# Mutational analysis of an antibody Fv against an archaeal Sm domain-containing protein

Target, an Sm domain-containing protein from Archaea: MMRTGFTTEVNRLIGKKVTVFTQSGEEFSGILASLDIDTFSVILNDVELKDGKKIPKMILNGSNVKRMELRKAVVDLRRLAERIERVFPKMVQYNDEAGVIIVMNRIRVTENGVIEGSGLAAEKVSEIYNEFIKETLEEA

Starting Fv, numbered sequentially along each chain: VH: QITLKESGPTLVKPTQTLTLTCTFSGFSLSTARFRVSWIRQPPGKALEWLASIYGEDVKFYNPSLKSRLTVTKDTSKNQVVLTMTNMDPVDTATYYCARNDDAGLDYWGQGTLVTVSS VL: DIQMTQSPSSLSTSVGDRVTITCRASQDIVNLLAWYQQKPGKAPKLLIYDADNLQSGVASRFSGSGSGTDFTFTISSLQPEDVATYFCQQDVRINTTFGQGTKLEIK

Folding the sequences together gives this model.
Amino acid sequence: MMRTGFTTEVNRLIGKKVTVFTQSGEEFSGILASLDIDTFSVILNDVELKDGKKIPKMILNGSNVKRMELRKAVVDLRRLAERIERVFPKMVQYNDEAGVIIVMNRIRVTENGVIEGSGLAAEKVSEIYNEFIKETLEEA
Amino acid sequence: QITLKESGPTLVKPTQTLTLTCTFSGFSLSTARFRVSWIRQPPGKALEWLASIYGEDVKFYNPSLKSRLTVTKDTSKNQVVLTMTNMDPVDTATYYCARNDDAGLDYWGQGTLVTVSS
Amino acid sequence: DIQMTQSPSSLSTSVGDRVTITCRASQDIVNLLAWYQQKPGKAPKLLIYDADNLQSGVASRFSGSGSGTDFTFTISSLQPEDVATYFCQQDVRINTTFGQGTKLEIK
Repeated sequence: MMRTGFTTEVNRLIGKKVTVFTQSGEEFSGILASLDIDTFSVILNDVELKDGKKIPKMILNGSNVKRMELRKAVVDLRRLAERIERVFPKMVQYNDEAGVIIVMNRIRVTENGVIEGSGLAAEKVSEIYNEFIKETLEEA
Repeated sequence: QITLKESGPTLVKPTQTLTLTCTFSGFSLSTARFRVSWIRQPPGKALEWLASIYGEDVKFYNPSLKSRLTVTKDTSKNQVVLTMTNMDPVDTATYYCARNDDAGLDYWGQGTLVTVSS
Repeated sequence: DIQMTQSPSSLSTSVGDRVTITCRASQDIVNLLAWYQQKPGKAPKLLIYDADNLQSGVASRFSGSGSGTDFTFTISSLQPEDVATYFCQQDVRINTTFGQGTKLEIK
């Protein structure tokens, strides 16, 4: 039987941007590289401090970890729209103010992916979105 | 039953601002599927798209006219308002509002002729 | 802008005749093309969407075909009530563009 529950949910956070709150009241945001279930020790990549300095890798002792929060990824929709346009030339329109990409006047894409549209074109756009998000996270 | 109707002035002097109202019923702009589009037709000429609005105030404008156009909506009144500044005699046309869905412009208002002359 | 070029610009023919109107897009628009009928003093009426789909309530003598850049609109047997201007529209972008129209008359 496949492992489920707590361990499964923690594994789904690997590779995502999180904020760790420490017992001492510190906050650190970075990409979750690893979490030890037994100790709750955490490894974060690409931590950015308040002064703008970057720490490539931070290891936090589990005894100092109070909680962890999933942070919503910032999606560069203008770059995503350019990526989609390579496949759908001259069929992509981006509204920066509303945060919406329109493909073929039928497919609506936001930071959350394809929110409207169906069929093979929408599936292809969704694939492009997923690849884009994966590449954005791997750049960390 | 889906209806759209344009209202506003039929005569405008050069340099004045045109304000047209589209009153619609039978569908909602609260969803992303439906758009209200403003389209004009000069006498004897092809239709020209001006602007569209849908969803959460997502707006698009004809690039050649963008500096002169503003489209807004009033959801409580089921109205869409087009404002076009600095009118010129070349802007004389019948102005339509229409619903655009995934299939095309499936419902049109009757149109209103706007004449721009001194 | 995507240019839509219709041919012919006008056509005069007899009741019962087959009518063919063509529309060419300046770039690939897949099948996202619509055909409209407009009678004098009236708003346009949607006849065909997505190149070949008949709009609800439209007579079966109207049909469309094509994809990419070349599209055709057909009336299989012209009726007196079909006297109107017909035009195509690309619907692949919100910045939609229309053909200049084809004026259809009966001899």

All structures and changes in binding described here were predicted by computation, not measured.

## 1. Heavy V58T/F60N and light V92W

The starting Fv, the first template, had no reliable pose from which to assign contacts. Two hydrophobic CDR-H2 residues became polar, and a CDR-L3 valine became a bulky tryptophan. The variant ranked worse, and its placement was also uncertain.

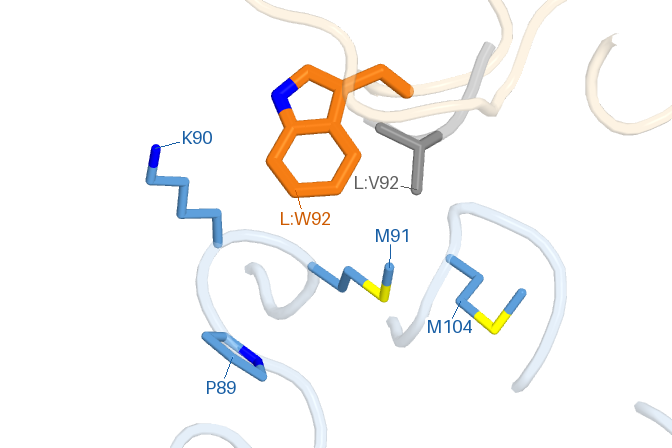
Light V92W near target P89, K90, M91 and M104, with the old side chain gray, the new one orange and target residues blue. Each close-up shows one of several predicted models, with close polar atoms joined by dashes; some don't hold up in repeat predictions, and the text doesn't count them.

## 2. Heavy R35Y/F60S and light R93H

Arginines in CDR-H1 and CDR-L3 gave way to aromatic residues, while serine replaced the CDR-H2 phenylalanine. Predicted affinity decreased. No dependable pose emerged to explain why.

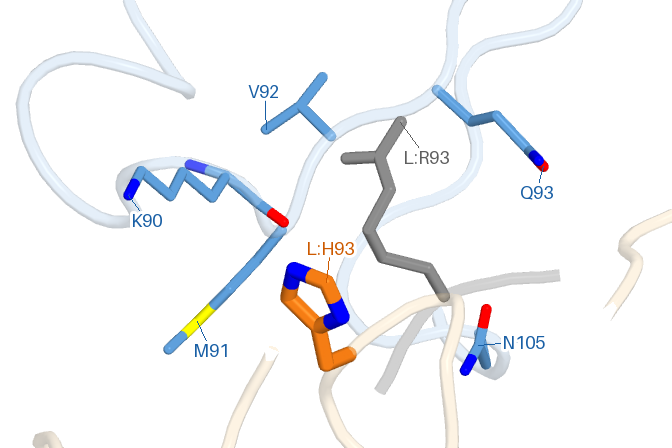
Light R93H near target K90, M91, Q93 and N105.

## 3. Heavy V58L/D102K and light R93T

These mutations enlarged a CDR-H2 side chain, reversed a CDR-H3 charge and removed a positive charge from CDR-L3. The variant scored below the template, with its contacts unresolved.

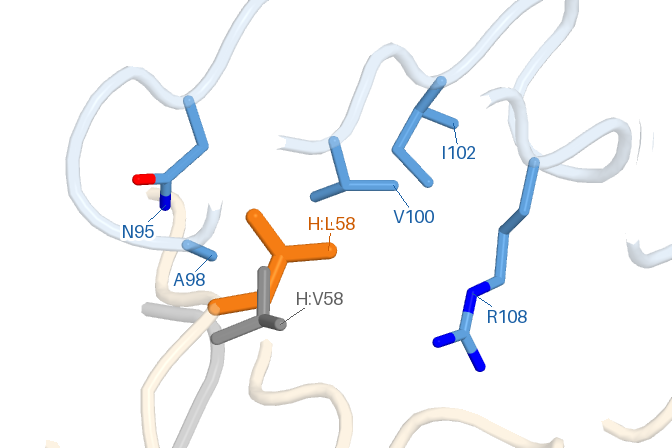
Heavy V58L near target N95, A98, V100 and I102.

## 4. Heavy V58H and light R93T

The same CDR-L3 threonine was paired with a histidine in CDR-H2. Computed binding went down, again without a trustworthy pose, and the starting Fv remained the template.

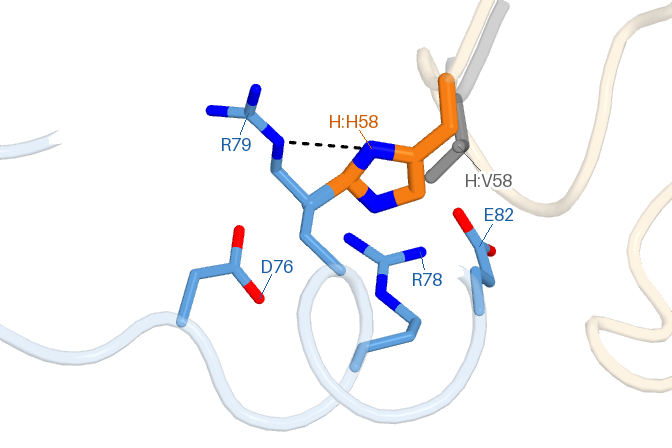
Heavy V58H near target D76, R78, R79 and E82, with the old binder overlaid on the new pose.

## 5. Heavy F60W and light D91N

The CDR-H2 aromatic was enlarged, and a CDR-L3 aspartate became its neutral amide. Neither old residue had assignable contacts. Predicted affinity increased greatly, and this variant became the template.

The Fv now adopted a well-defined pose. Heavy W60 lay against target Q93, Y94, N95 and I102, and light N91 hydrogen-bonded through its backbone to target N105. The broad indole may have covered the target's strands better, while the amide may have avoided the cost of burying a charge. The two contributions were not separated.

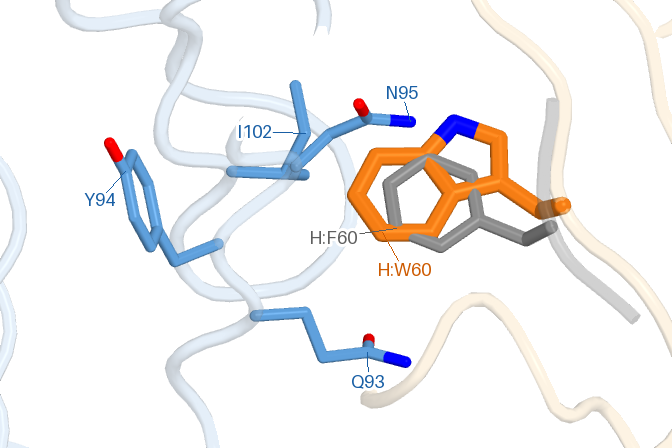
Heavy F60W with target Q93, Y94, N95 and I102.

## 6. Light V92I

Light V92 in CDR-L3, which rested on target M91, was extended by one carbon. The variant ranked far worse and could no longer be placed reliably. The contacts did not explain why so small a change cost so much in this template.

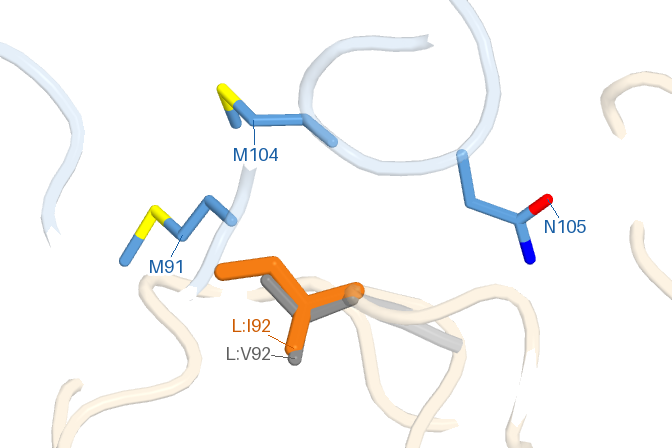
Light V92I overlaid on the template's pose, near target M91, M104 and N105.

## 7. Light R93L

Leucine replaced a CDR-L3 arginine that contacted target Q93 and hydrogen-bonded to the backbone of target K90. Computed binding went up, and the mutation was carried forward.

Light L93 packed against both target M91 and Q93 and kept the position's backbone bond to target N105. Light Q27 took over the bond to target K90, although heavy W60 lost contact with target Y94. Leucine probably suited the nonpolar methionine surface, with little polar bonding given up in exchange.

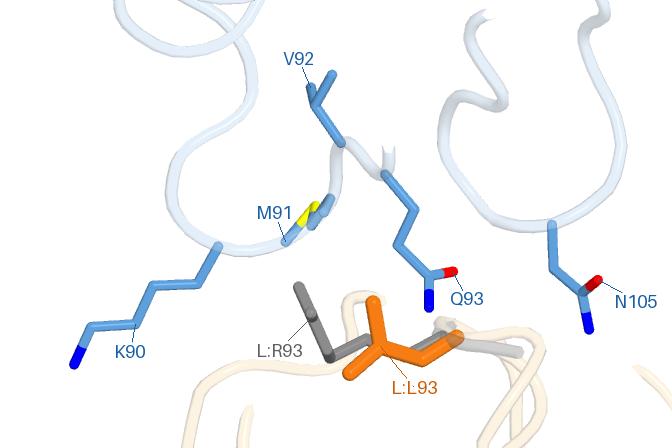
Light R93L with target K90, M91, Q93 and N105.

## 8. Heavy D57E and light L32I/V92I

Heavy D57 in CDR-H2 had no stable target contact, light L32 in CDR-L1 touched target M104, and light V92 touched target M91. With conservative mutations at all three, predicted affinity was essentially unchanged, and the template was retained.

Heavy E57 stayed unengaged, while light I32 additionally reached target R106 and light I92 reached target M104. Light N91 gained a hydrogen bond to target N105, but heavy R35 lost one, so gains and losses may have cancelled. Light V92I was thus tolerated here, suggesting that its earlier penalty depended on the surrounding sequence.

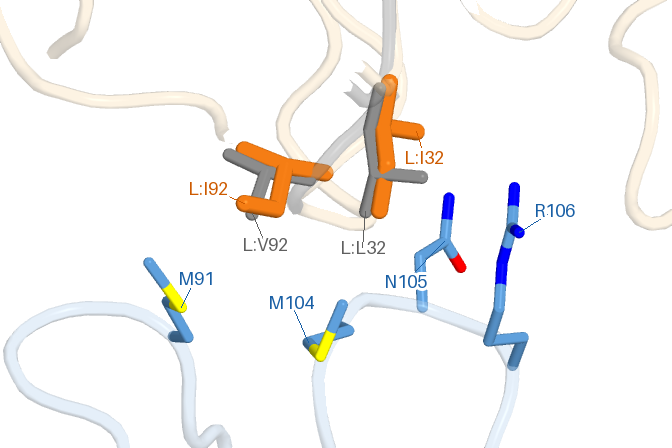
Light L32I/V92I with target M91, M104, N105 and R106.

## 9. Light L93Y/I94N

In CDR-L3, light L93 lay against target M91 and Q93, and light I94 against target Q93 and I102. Replacing them with tyrosine and asparagine sent computed binding sharply down and left the pose uncertain. A bulky ring at the first position, lost hydrophobic packing at the second, or both could have unsettled the loop.

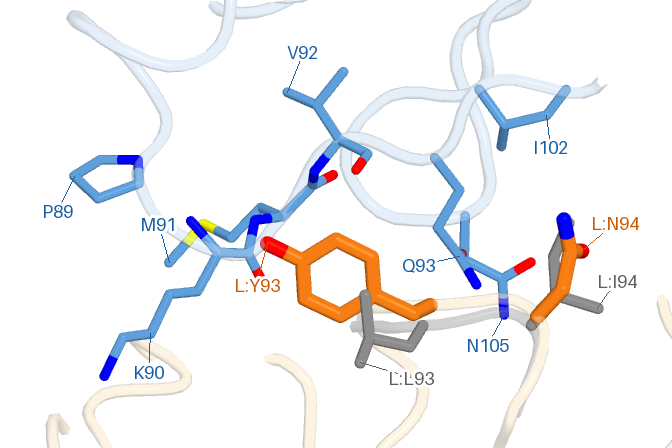
Light L93Y/I94N overlaid on the template's pose, near target M91, Q93, I102 and N105.

## 10. Light V92L/L93F

Two CDR-L3 residues touching target M91 were enlarged but kept hydrophobic. The variant scored far below the template.

Both retained their backbone bonds to target N105, and light L92 added contact with target M104, as light F93 did with target K90. The contacts therefore offered no explanation, although this variant and the previous one both placed an aromatic ring at light position 93, where it may have fitted poorly.

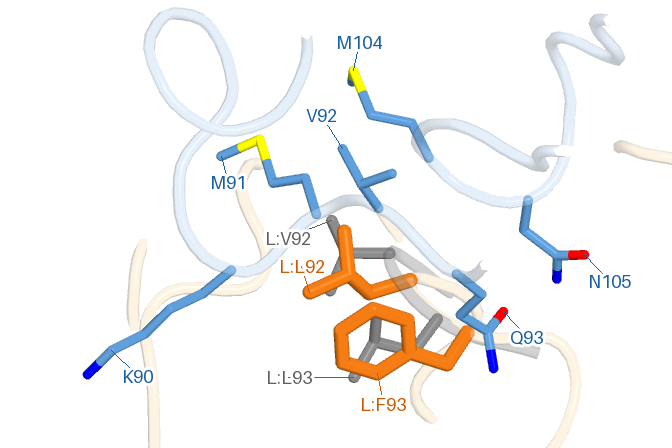
Light V92L/L93F with target K90, M91, Q93, M104 and N105.

## 11. Heavy R33G

Glycine replaced a CDR-H1 arginine that formed a salt bridge with target E116. The variant ranked about level with the template and was not adopted. Heavy G33 only grazed the glutamate, suggesting that the bridge had contributed little, as is common when charged groups can interact with water instead.

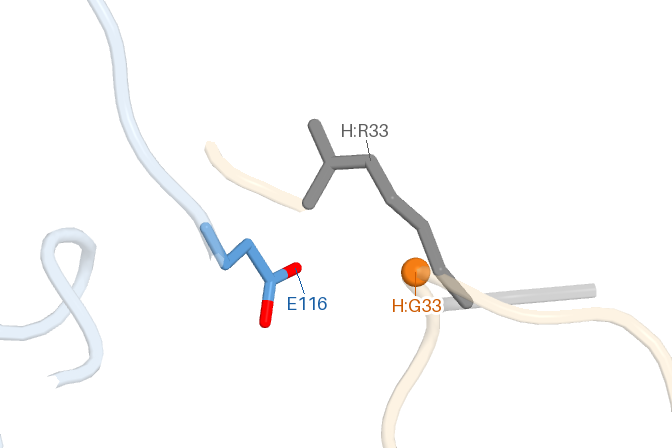
Heavy R33G beside target E116.

## 12. Heavy R35G and light D50R

Heavy R35 in CDR-H1 hydrogen-bonded to the side chain and backbone of target N105, and light D50 in CDR-L2 formed a salt bridge with target R106. When the first became glycine and the second arginine, predicted affinity decreased.

Neither new residue engaged the target steadily. Heavy D102 also lost its backbone bond to target R106, and heavy V58 its contact with target V100. The missing bonds or repulsion between arginines could each have contributed.

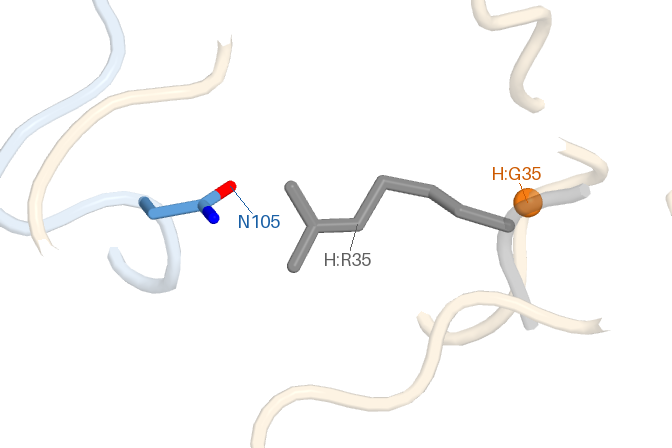
Heavy R35G beside target N105.

## 13. Heavy R35H and light Q27D

Histidine replaced the arginine bonded to target N105, and aspartate replaced the CDR-L1 glutamine bonded to the backbone of target K90. This combination ranked worse.

Light D27 formed a salt bridge with target K90, but heavy H35 scarcely reached target N105, and light L93 lost its backbone bond to that residue. New hydrogen bonds from heavy Y54 and light N91 did not compensate. Together with variant 12, this suggested that arginine's reach mattered at heavy position 35, though neither variant changed it alone.

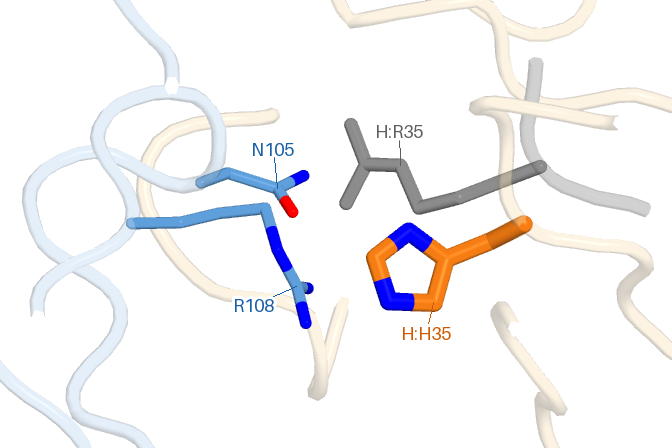
Heavy R35H with target N105 and R108.

## 14. Light L32V

The CDR-L1 leucine resting on target M104 was shortened to valine. Computed binding held steady, and the template stayed in place. Light V32 contacted target R106 instead, light V92 picked up target M104, and heavy Y54 and light N91 gained hydrogen bonds. Other residues apparently made up for the smaller side chain.

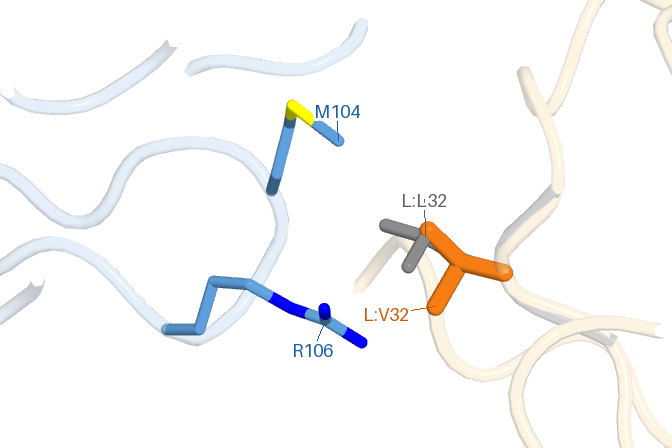
Light L32V near target M104 and R106, with the old binder overlaid on the new pose.

## 15. Heavy R33G/E56D/W60Y

Heavy R33 paired with target E116. In CDR-H2, heavy E56 had no lasting contact, and heavy W60 covered target Q93, N95 and I102. With all three side chains made smaller, the variant scored above the template and replaced it.

Heavy G33 hydrogen-bonded through its backbone to target E116, heavy D56 formed a salt bridge with target R108, and heavy Y60 lay against target N95. Packing against target V100 and I102 was lost, as was the bond from heavy R35 to the backbone of target N105. The shorter acid may have been better positioned for target R108. Since heavy R33G alone had been neutral, the gain probably involved the CDR-H2 mutations, though neither could be credited individually.

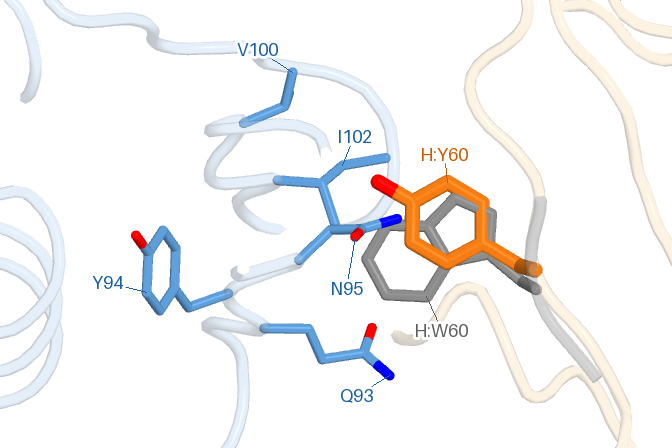
Heavy W60Y with target Q93, Y94, N95, V100 and I102.

## 16. Heavy Y60F

This mutation removed the hydroxyl from the tyrosine touching target N95, restoring the starting residue. Predicted affinity decreased.

Heavy F60 kept that contact and, along with light I94, reached target I102, while heavy Y54 lost contact with target R108. The hydroxyl had no assigned hydrogen bond to the target, but it may have suited the polar surroundings or helped position CDR-H2.

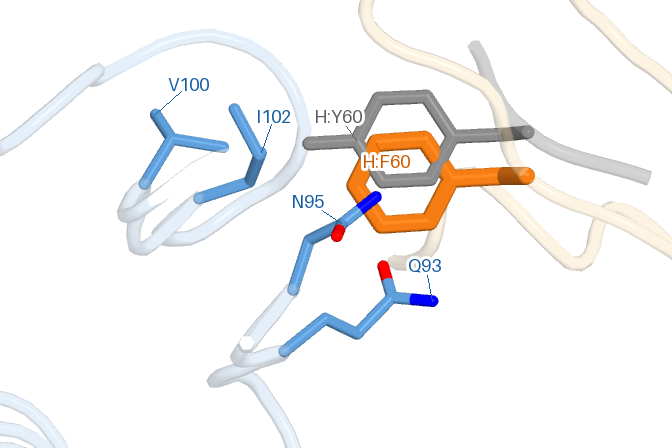
Heavy Y60F with target Q93, N95, V100 and I102.

## 17. Light V92L

Leucine replaced the CDR-L3 valine that touched target M91 and shared a backbone-to-backbone hydrogen bond with target N105. The ranking hardly moved, and the mutation was not kept.

Light L92 preserved both interactions, although light Q27 lost its hold on target K90. This tolerance pointed to light L93F, alone or in combination, as the likelier problem in variant 10, though the templates differed.

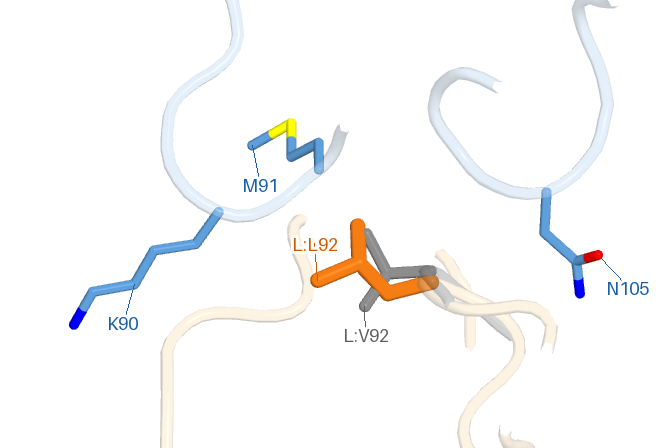
Light V92L with target K90, M91 and N105.

## Final design and target preferences

Variant 15 was the best overall and ranked far better than the starting Fv. It carried heavy R33G/E56D/F60Y and light D91N/R93L, and its interface was predicted with confidence.

Final sequence: VH: QITLKESGPTLVKPTQTLTLTCTFSGFSLSTAGFRVSWIRQPPGKALEWLASIYGDDVKYYNPSLKSRLTVTKDTSKNQVVLTMTNMDPVDTATYYCARNDDAGLDYWGQGTLVTVSS VL: DIQMTQSPSSLSTSVGDRVTITCRASQDIVNLLAWYQQKPGKAPKLLIYDADNLQSGVASRFSGSGSGTDFTFTISSLQPEDVATYFCQQNVLINTTFGQGTKLEIK

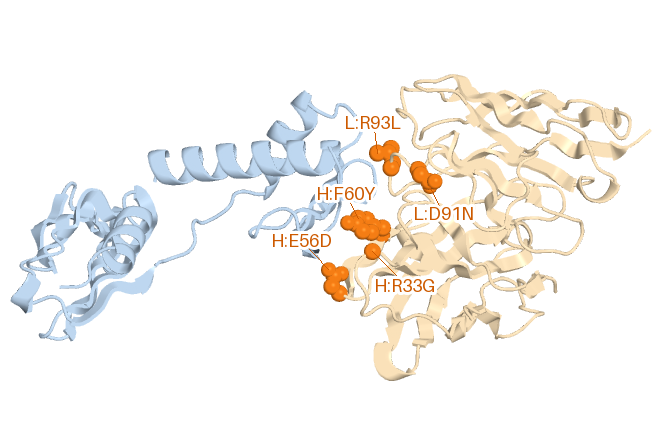
The final complex, with the target pale blue, the binder pale orange and side chains that differ from the start as orange spheres.

The predictions favored a binder that combined aliphatic packing on target M91 and M104 with hydrogen bonds to target Q93 and N105. CDR-L3 carried much of this interface, with a neutral light N91, aliphatic side chains at light positions 92 to 94, and backbone bonds from all four. Around it, the preferred design had a long hydrogen-bond donor, heavy R35, facing target N105, and acids at light 50 and heavy 56 facing target R106 and R108. Heavy position 60 favored an aromatic ring bearing a polar group beside target N95.

Heavy 33 and light 32 tolerated smaller residues, whereas the effect of enlarging light 92 depended on context. The predictions argued against phenylalanine at heavy 60 and, on the evidence of combined mutations only, against aromatics at light 93, a polar residue at light 94, a shorter side chain at heavy 35 and a positive charge at light 50.